A minibinder at the surface of a bacterial NUDIX hydrolase

A tryptophan on a loop, with two phenylalanines close by in the chain, marks this site on a bacterial NUDIX hydrolase. Nearby lie an exposed strand edge and a helix. The binder facing them is a 66-residue miniprotein.

Target sequence: MTESSGADRADARGSAVPQPGLSRDSGDAWVHAPDGRRYWGRFGAAGLLVHHRRLGVLLQHRAVWSHFGDTWGLPGGARHENETAIEAALREAREEAGVPAHLVQLKFTSLFDLGFWSYTTVVVEAMEEFEPVISDQESIALRWVSADAVTALALHPGFASSWPALRGRLG

Starting binder sequence: MTDEELAEEFDAEIMVTAMKLAKELGITDIGNLRLRFYPDGSDTPLDSNEALFEHAGKPFRVEIIQ

In silico complex, binder last:
């Protein structure tokens, strides 16, 4: 039993964690706190802001029974292992809102980075009109909302905090 | 509520908690920001979701990374 430099019991330091590649690799992994609560994600999260020059931005109205229910926000979710923020945002928007990736074009990204966790808003321009599709039970509605009307809605707190900077960059 | 729905709520809660801490220090626009939160008297930034939630409401200093 001998300690070596930088490789002593470091591999057991955090916990008896299974190999990440052998567990759920979707970025859905939970982190357990000493108080028994669970916290989401290892890879950060991403959401998609779809802008259309005439229609405005595509927003999702979440069901009343969810934690931030009856608010409007962006489709999005946790990044998977080996998934870029752009890939995650497009995947989530397709799954939740039917956004066709081939009809959108990247404009910019906006990063909120805490070091141990981050949220990326991926902003795309819709190159043509499309009809969004409600595809899960969490969504009441999907709506195009003019940029000037966004703040009149009850917004998800994270989106509400990001919107002023995002709006300024949309032009 | 599914595990995915709970996970989305925790991601939102991380965002809101970090925004609250930044706001207490006068940072109100978080778009395109890199922040590090340090407990007072520490050179080690908060390095996990658990640390962030456990230290909410305690003294912090914040560093904007650029």
């Amino acid at each position: 039993m001998t300690e070596s430099s930088g490789a002593d019991r470091a591999d057991a330091r955090g916990s008896a964690v299974p190999q990440p590649g052998l567990s759920r690799d979707s970025g859905d992994a939970w982190v357990h706190a000493p108080d028994g609560r669970r916290y989401w994600g290892r890879f950060g999260a991403a959401g998609l802001l779809v802008h259309h020059r005439r229609l405005g931005v595509l927003l999702q109205h979440r069901a009343v029974w969810s934690h931030f229910g009856d608010t409007w926000g962006l489709p999005g979710g946790a990044r998977h292992e080996n998934e870029t923020a752009i890939e995650a945002a497009l995947r989530e928007a397709r799954e939740e809102a039917g956004v066709p990736a081939h009809l959108v074009q990247l404009k910019f990204t906006s990063l909120f980075d805490l070091g141990f966790w981050s949220y990326t808003t991926v902003v795309v321009e819709a190159m043509e009109e499309f009809e969004p599709v409600i595809s899960d039970q969490e969504s009441i509605a999907l709506r195009w909302v003019s940029a000037d009307a966004v703040t009149a809605l009850a917004l998800h707190p994270g989106f509400a905090s990001s919107w002023p900077a995002l709006r300024g960059r949309l032009g | 509520m599914t595990d995915e729905e709970l996970a989305e709520e925790f991601d939102a809660e991380i965002m809101v908690t970090a925004m609250k801490l930044a706001k207490e220090l006068g940072i109100t626009d978080i778009g395109n920001l890199r922040l590090r939160f340090y407990p007072d008297g520490s050179d080690t930034p908060l390095d996990s979701n658990e640390a962030l939630f456990e230290h909410a409401g305690k003294p912090f200093r914040v560093e904007i990374i650029q």

Every structure and outcome described here is computed rather than measured. At the start, the binder's first helix runs past that tryptophan, target W117, its first strand pairs with target L111 and D113, and its second helix meets target Y39 and F116. Each mutant is made from the best design so far and compared with it, and only a superior one passes on its mutations.

The first mutant is D3L+F10W+E50W. In the binder's first helix, D3 forms a salt bridge with target R38 and F10 lies against target W30, R38 and Y39; in the second, E50 also touches Y39. The mutant is inferior by the score and has no reliable placement. The lost charge pair or the bulk of two tryptophans could be responsible.

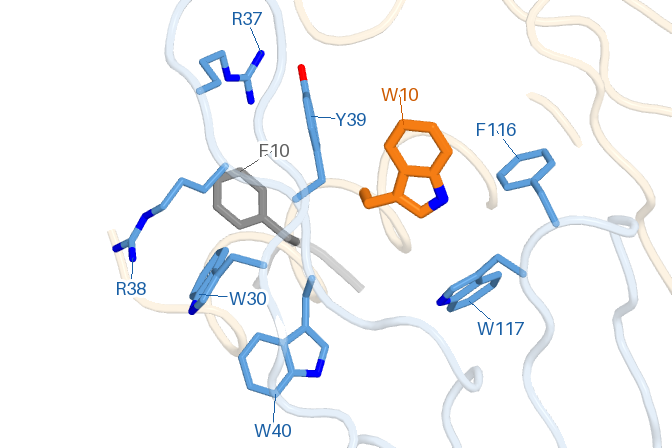
F10W overlaid on the starting pose near target W30, R38 and Y39, with the old side chain gray, the new one orange and target residues blue. Dashes in these pictures mark polar contacts in a single prediction; a bond that most other predictions lack is treated as absent in the text.

E9I replaces a first-helix glutamate resting on target H67. By the score it is inferior, and its position on the target is uncertain. Isoleucine branches near the backbone and may suit this helical site less well.

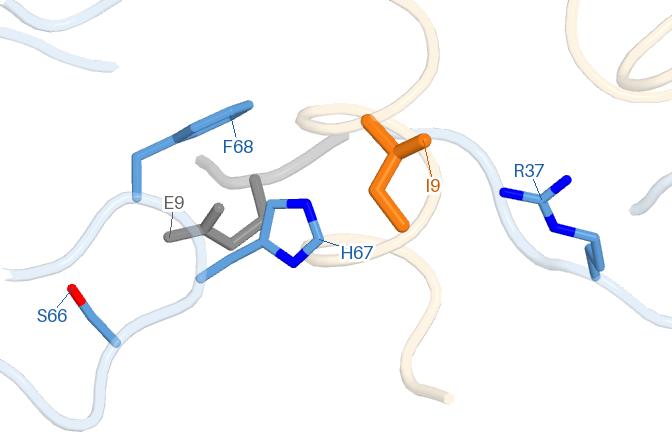
E9I overlaid on the starting pose beside target H67 and F68.

In L6V+I14M+R36H, first-helix L6 and I14 originally touch target W30 and W117, respectively, while strand residue R36 pairs its charge with target D113. The combination is inferior by the score. No dependable complex emerges, and the loss of the arginine is only one possible cause.

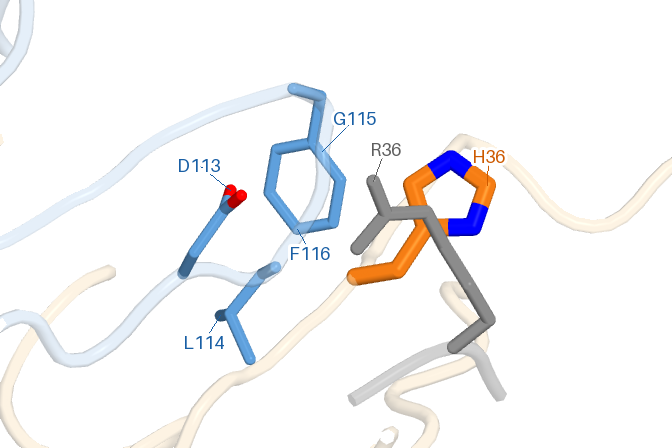
R36H overlaid on the starting pose near target D113, L114 and G115.

I30H alters a loop residue lying against target F112 and S161. The score is essentially unchanged. Histidine only grazes S161, while binder D3 loses its salt bridge and binder N32 a backbone hydrogen bond to target L111, so these contacts appear dispensable here.

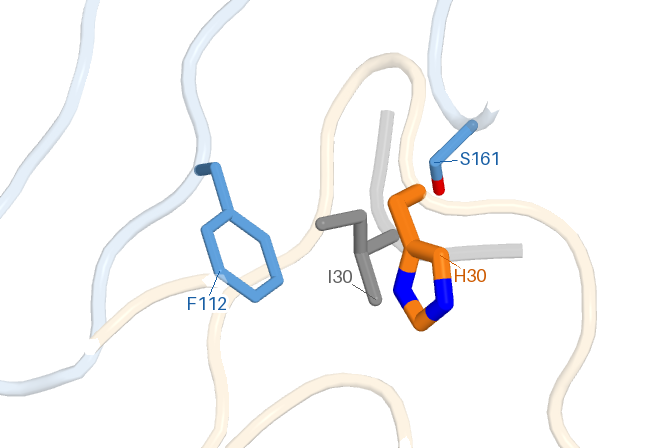
I30H with target F112 and S161.

A7Q+D11I+L35V changes A7, which touches target W30 and W40, D11, which hydrogen-bonds to target W40 and W117, and strand residue L35, which leans on target F112. This mutant is inferior by the score. It cannot be placed with confidence, and the three effects cannot be separated.

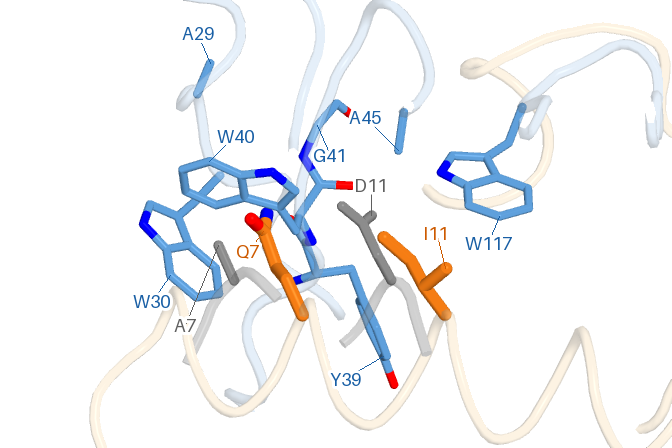
D11I and A7Q overlaid on the starting pose near target W30, W40 and W117.

L6W enlarges the first-helix leucine that meets target W30. The result is inferior by the score, with no settled binding mode. An indole may be too bulky for the space the leucine occupies.

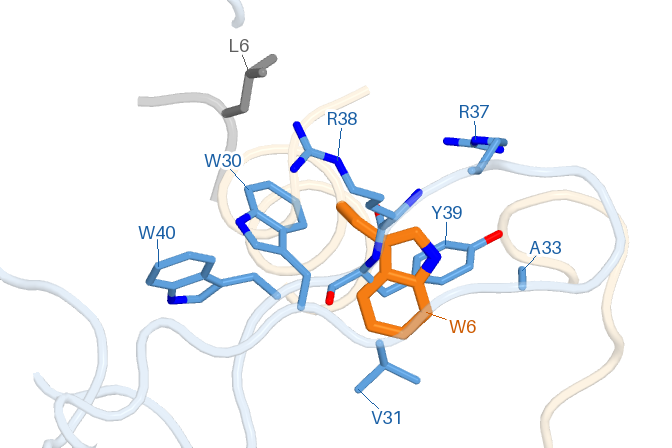
L6W overlaid on the starting pose near target W30 and R38.

M15V shortens a first-helix methionine that reaches among target F112, W117, Y119 and G158. Valine proves inferior by the score and leaves the placement uncertain. A short, branched side chain probably cannot follow methionine into this aromatic recess.

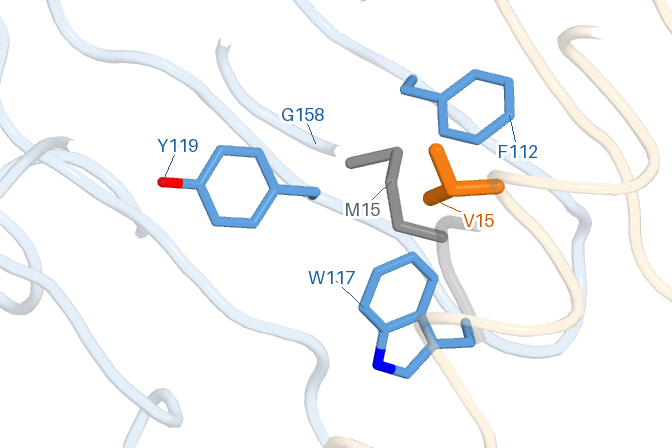
M15V overlaid on the starting pose among target F112, W117, Y119 and G158.

E9T+I30V+N49I alters the binder's contacts with target H67, with F112 and S161, and with Y39, respectively. The mutant is about level with the start by the score. Binder T9 keeps H67, V30 brushes target A165, and I49 touches target Y39 and F116. Small gains may offset losses, which again include the D3 salt bridge and the N32 backbone bond.

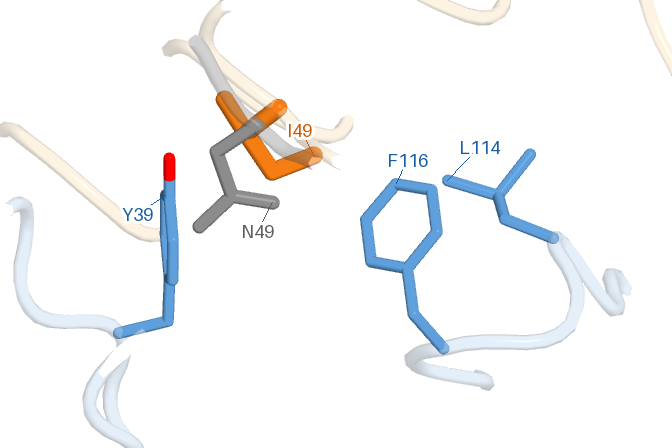
N49I near target Y39 and F116, with the old binder overlaid on the new pose.

D11I, now alone, removes the first-helix aspartate that hydrogen-bonds to target W40 and W117. It is superior by the score and becomes the best design so far. Isoleucine lies against W117 and the binder shifts: its E8 gains a hydrogen bond to target H156 and its E9 reaches target F68, while its L6 and I14 leave their tryptophans. A hydrocarbon probably suits the indole better than a carboxylate, which is costly to strip of water.

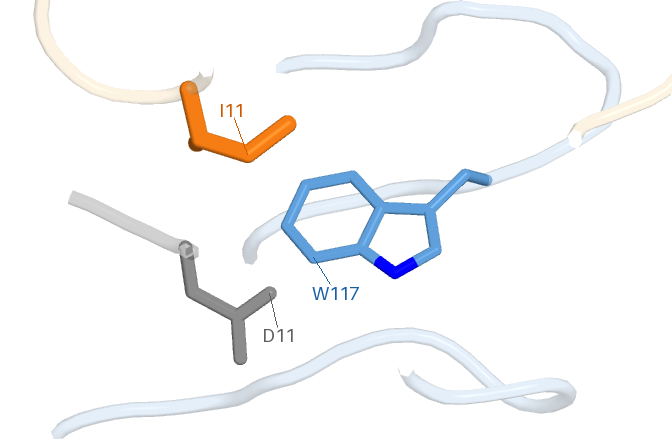
D11I beside target W117, with the old binder overlaid on the new pose.

L35V trims the strand leucine that now touches target F112 and L114 and shares a backbone hydrogen bond with D113. By the score it is far inferior, and no reliable complex is predicted. Valine generally favors strands, so lost reach is the likelier cause. It may also have burdened the earlier triple mutant.

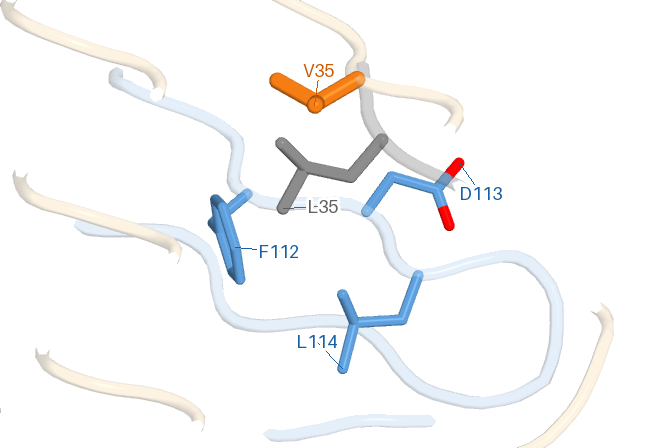
L35V with target F112, D113 and L114.

M19A cuts back a first-helix methionine resting on target S161. This mutant is far inferior by the score and lacks a dependable placement. The methionine may help seat the helix in this particular design, though its modest contact hardly explains so large an effect.

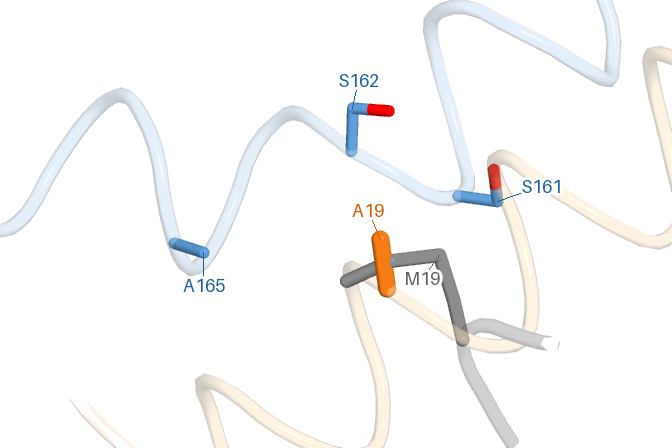
M19A overlaid on the earlier pose near target S161, S162 and A165.

D3E+V16A+L33I changes D3, which meets target W30 and R38, V16, which touches target P157 and S161, and L33, whose backbone pairs with target L111 and D113. The score marks it as inferior by a wide margin. Binder I33 keeps the pairing and adds target F112, but E3 lacks the R38 salt bridge and A16 only skims S161. Binder E8 also loses target R62, F68 and H156, suggesting a loosened first helix.

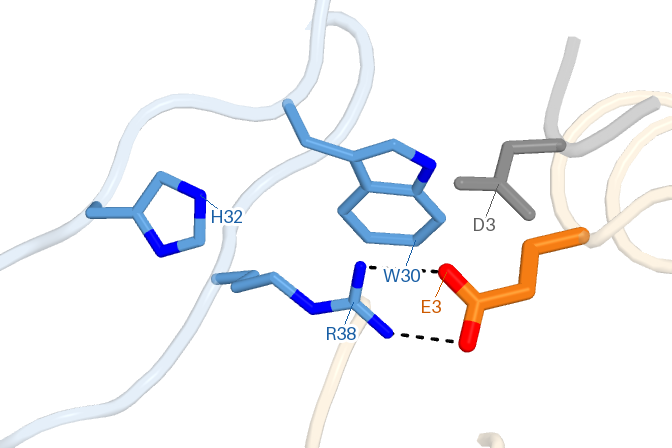
D3E with target W30, H32 and R38.

N49F puts an aromatic ring on the second helix, where asparagine touches target F116. Far superior by the score, it is carried forward with D11I. The ring lies against target Y39, G41, R42 and W117, and neighboring binder E50 gains a salt bridge to R42. Broader coverage of this aromatic patch plausibly explains the gain in this background.

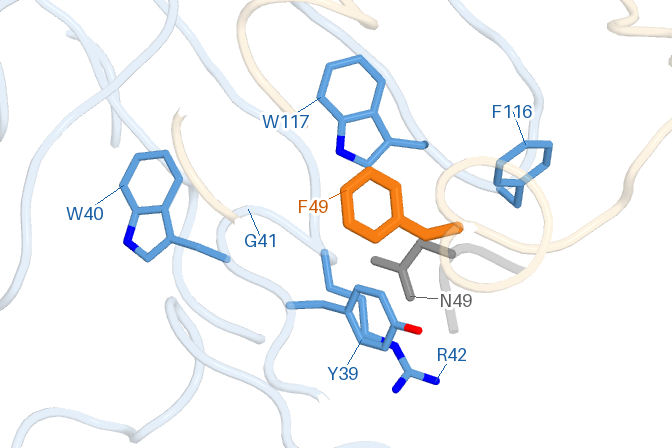
N49F among target Y39, G41, R42, F116 and W117.

G31L adds a side chain to a loop glycine whose backbone hydrogen-bonds to target L111. The mutant is far inferior by the score, with no trustworthy placement. The loop may have trouble accommodating leucine as this design sits, but the contacts do not settle the matter.

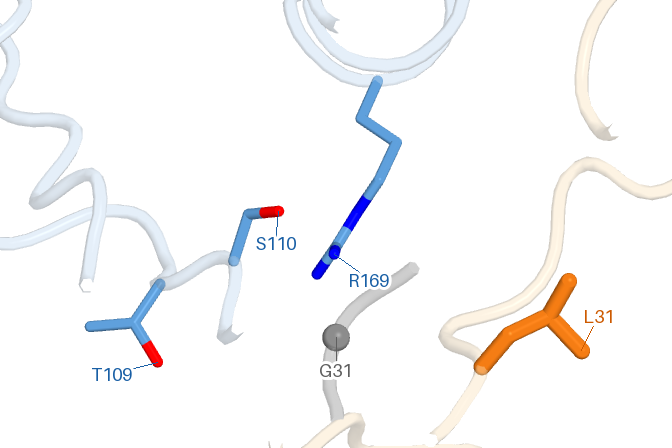
G31L overlaid on the earlier pose near target T109, S110 and R169.

A7M+G31L+F53L combines that same loop mutation with changes at first-helix A7, now without a steady contact, and second-helix F53, which touches target Y39. The trio is superior by the score, and all three enter the best design so far. Binder L31 keeps the L111 bond, adds a backbone hydrogen bond to target S110, and nestles against target A165, L166 and R169. Binder L53 still meets Y39, while M7 has no steady partner. Since G31L alone is harmful, one or both companions seem to let the leucine fit, by a route the contacts do not reveal.

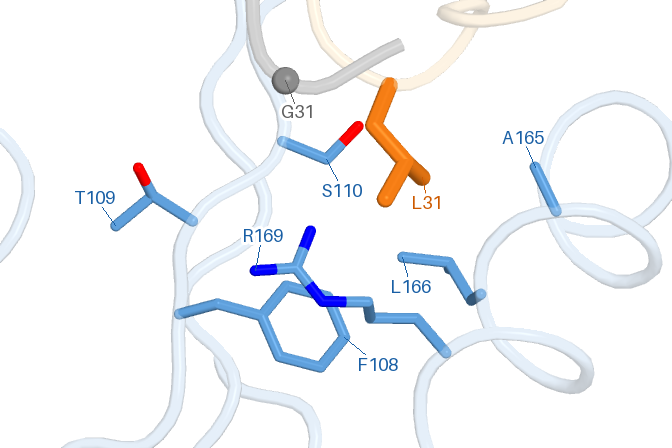
G31L with target S110, A165, L166 and R169.

M19A+L31S+L35V shrinks three nonpolar side chains: M19 on target S161, L31 against the target helix, and L35 on target F112 and L114. By the score the result is far inferior. The binder shifts and none of the three new residues holds a steady contact, probably because too much packing around the paired strand disappears at once.

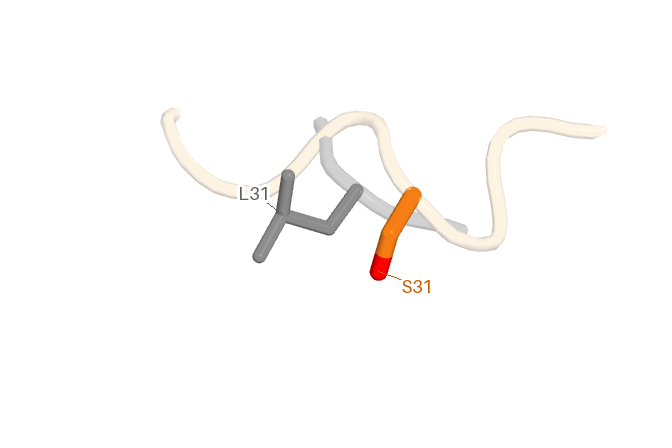
L31S, with the old binder overlaid on the new pose and no target residue drawn.

N32W replaces a strand asparagine that only grazes target L111. Tryptophan is far inferior by the score, and the complex becomes uncertain. A light contact need not mean spare room, and the large ring may disturb the strand pairing.

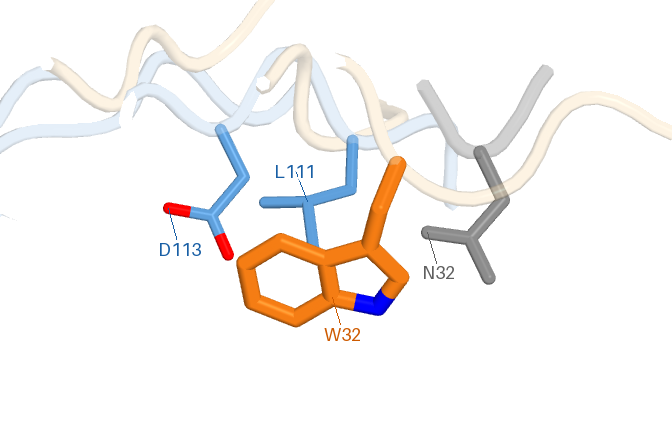
N32W overlaid on the earlier pose near target L111 and D113.

E4R reverses the charge of a first-helix glutamate that rests on target W40 and hydrogen-bonds to it. The score shows a far inferior design. Arginine still touches W40 but makes no hydrogen bond, the binder shifts, and its E8 loses target R62 and H156. The indole NH likely needs an acceptor, which arginine's side chain cannot supply.

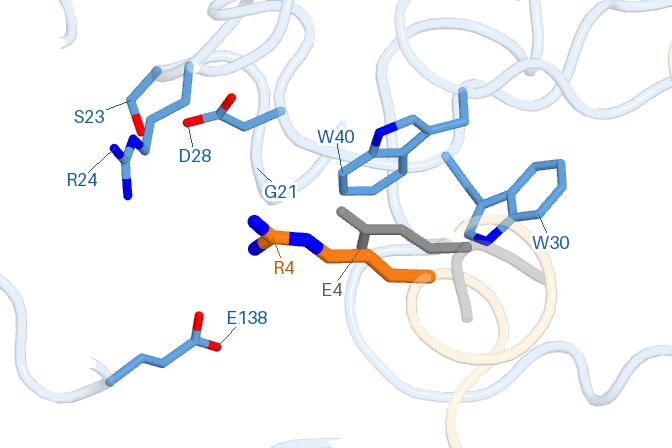
E4R near target R24, W30, W40 and E138.

M19A+F37V+F49N changes M19 on target S161, strand residue F37, which has no steady contact, and F49 on target Y39, G41, R42 and W117. The mutant is about equal by the score and is not kept. Binder A19 and V37 merely brush target S161 and L114, while N49 hydrogen-bonds to the backbone of target W40 and touches F116. That bond may partly replace the ring, and binder L31 may make M19 less necessary, but neither effect is isolated.

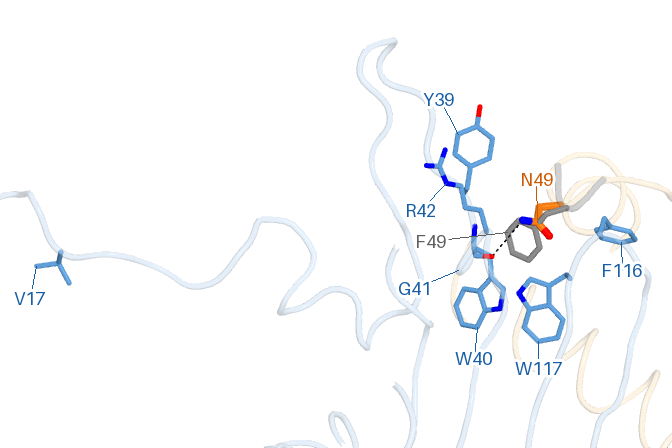
F49N among target Y39, W40, R42, F116 and W117.

The best design overall is A7M+D11I+G31L+N49F+F53L, far superior to the start by the score and with a confidently predicted interface.

Final binder sequence: MTDEELMEEFIAEIMVTAMKLAKELGITDILNLRLRFYPDGSDTPLDSFEALLEHAGKPFRVEIIQ

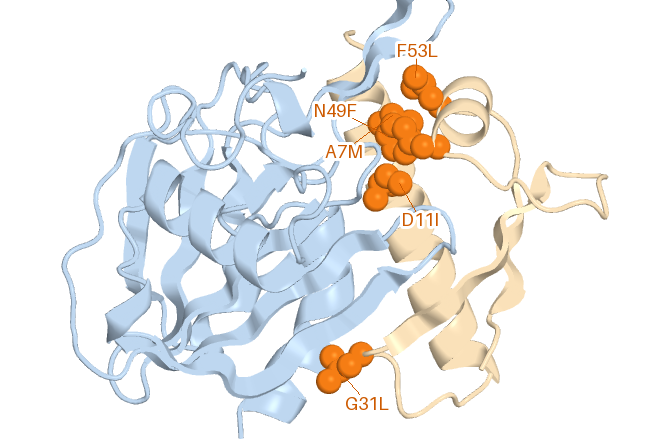
The final complex, with the target pale blue, the binder pale orange and the side chains that differ from the start as orange spheres.

The predictions favor a binder that pairs its backbone with target L111 and D113 and flanks that pairing with nonpolar side chains of sufficient reach: leucine at 35 and methionine at 15, both meeting target F112. They prefer isoleucine to aspartate at 11, against target W117. Glutamate suits position 4, facing target W40, and apparently position 8, facing target R62 and H156.

Other predicted preferences depend on context. Leucine at binder position 31 fits against the target helix in the company of A7M and F53L, but not alone. Phenylalanine at 49 and methionine at 19 each matter greatly in one background, yet can be given up together with F37 in another. The predictions disfavor tryptophan at 6 or 32, valine at 15 or 35, isoleucine at 9 and arginine at 4.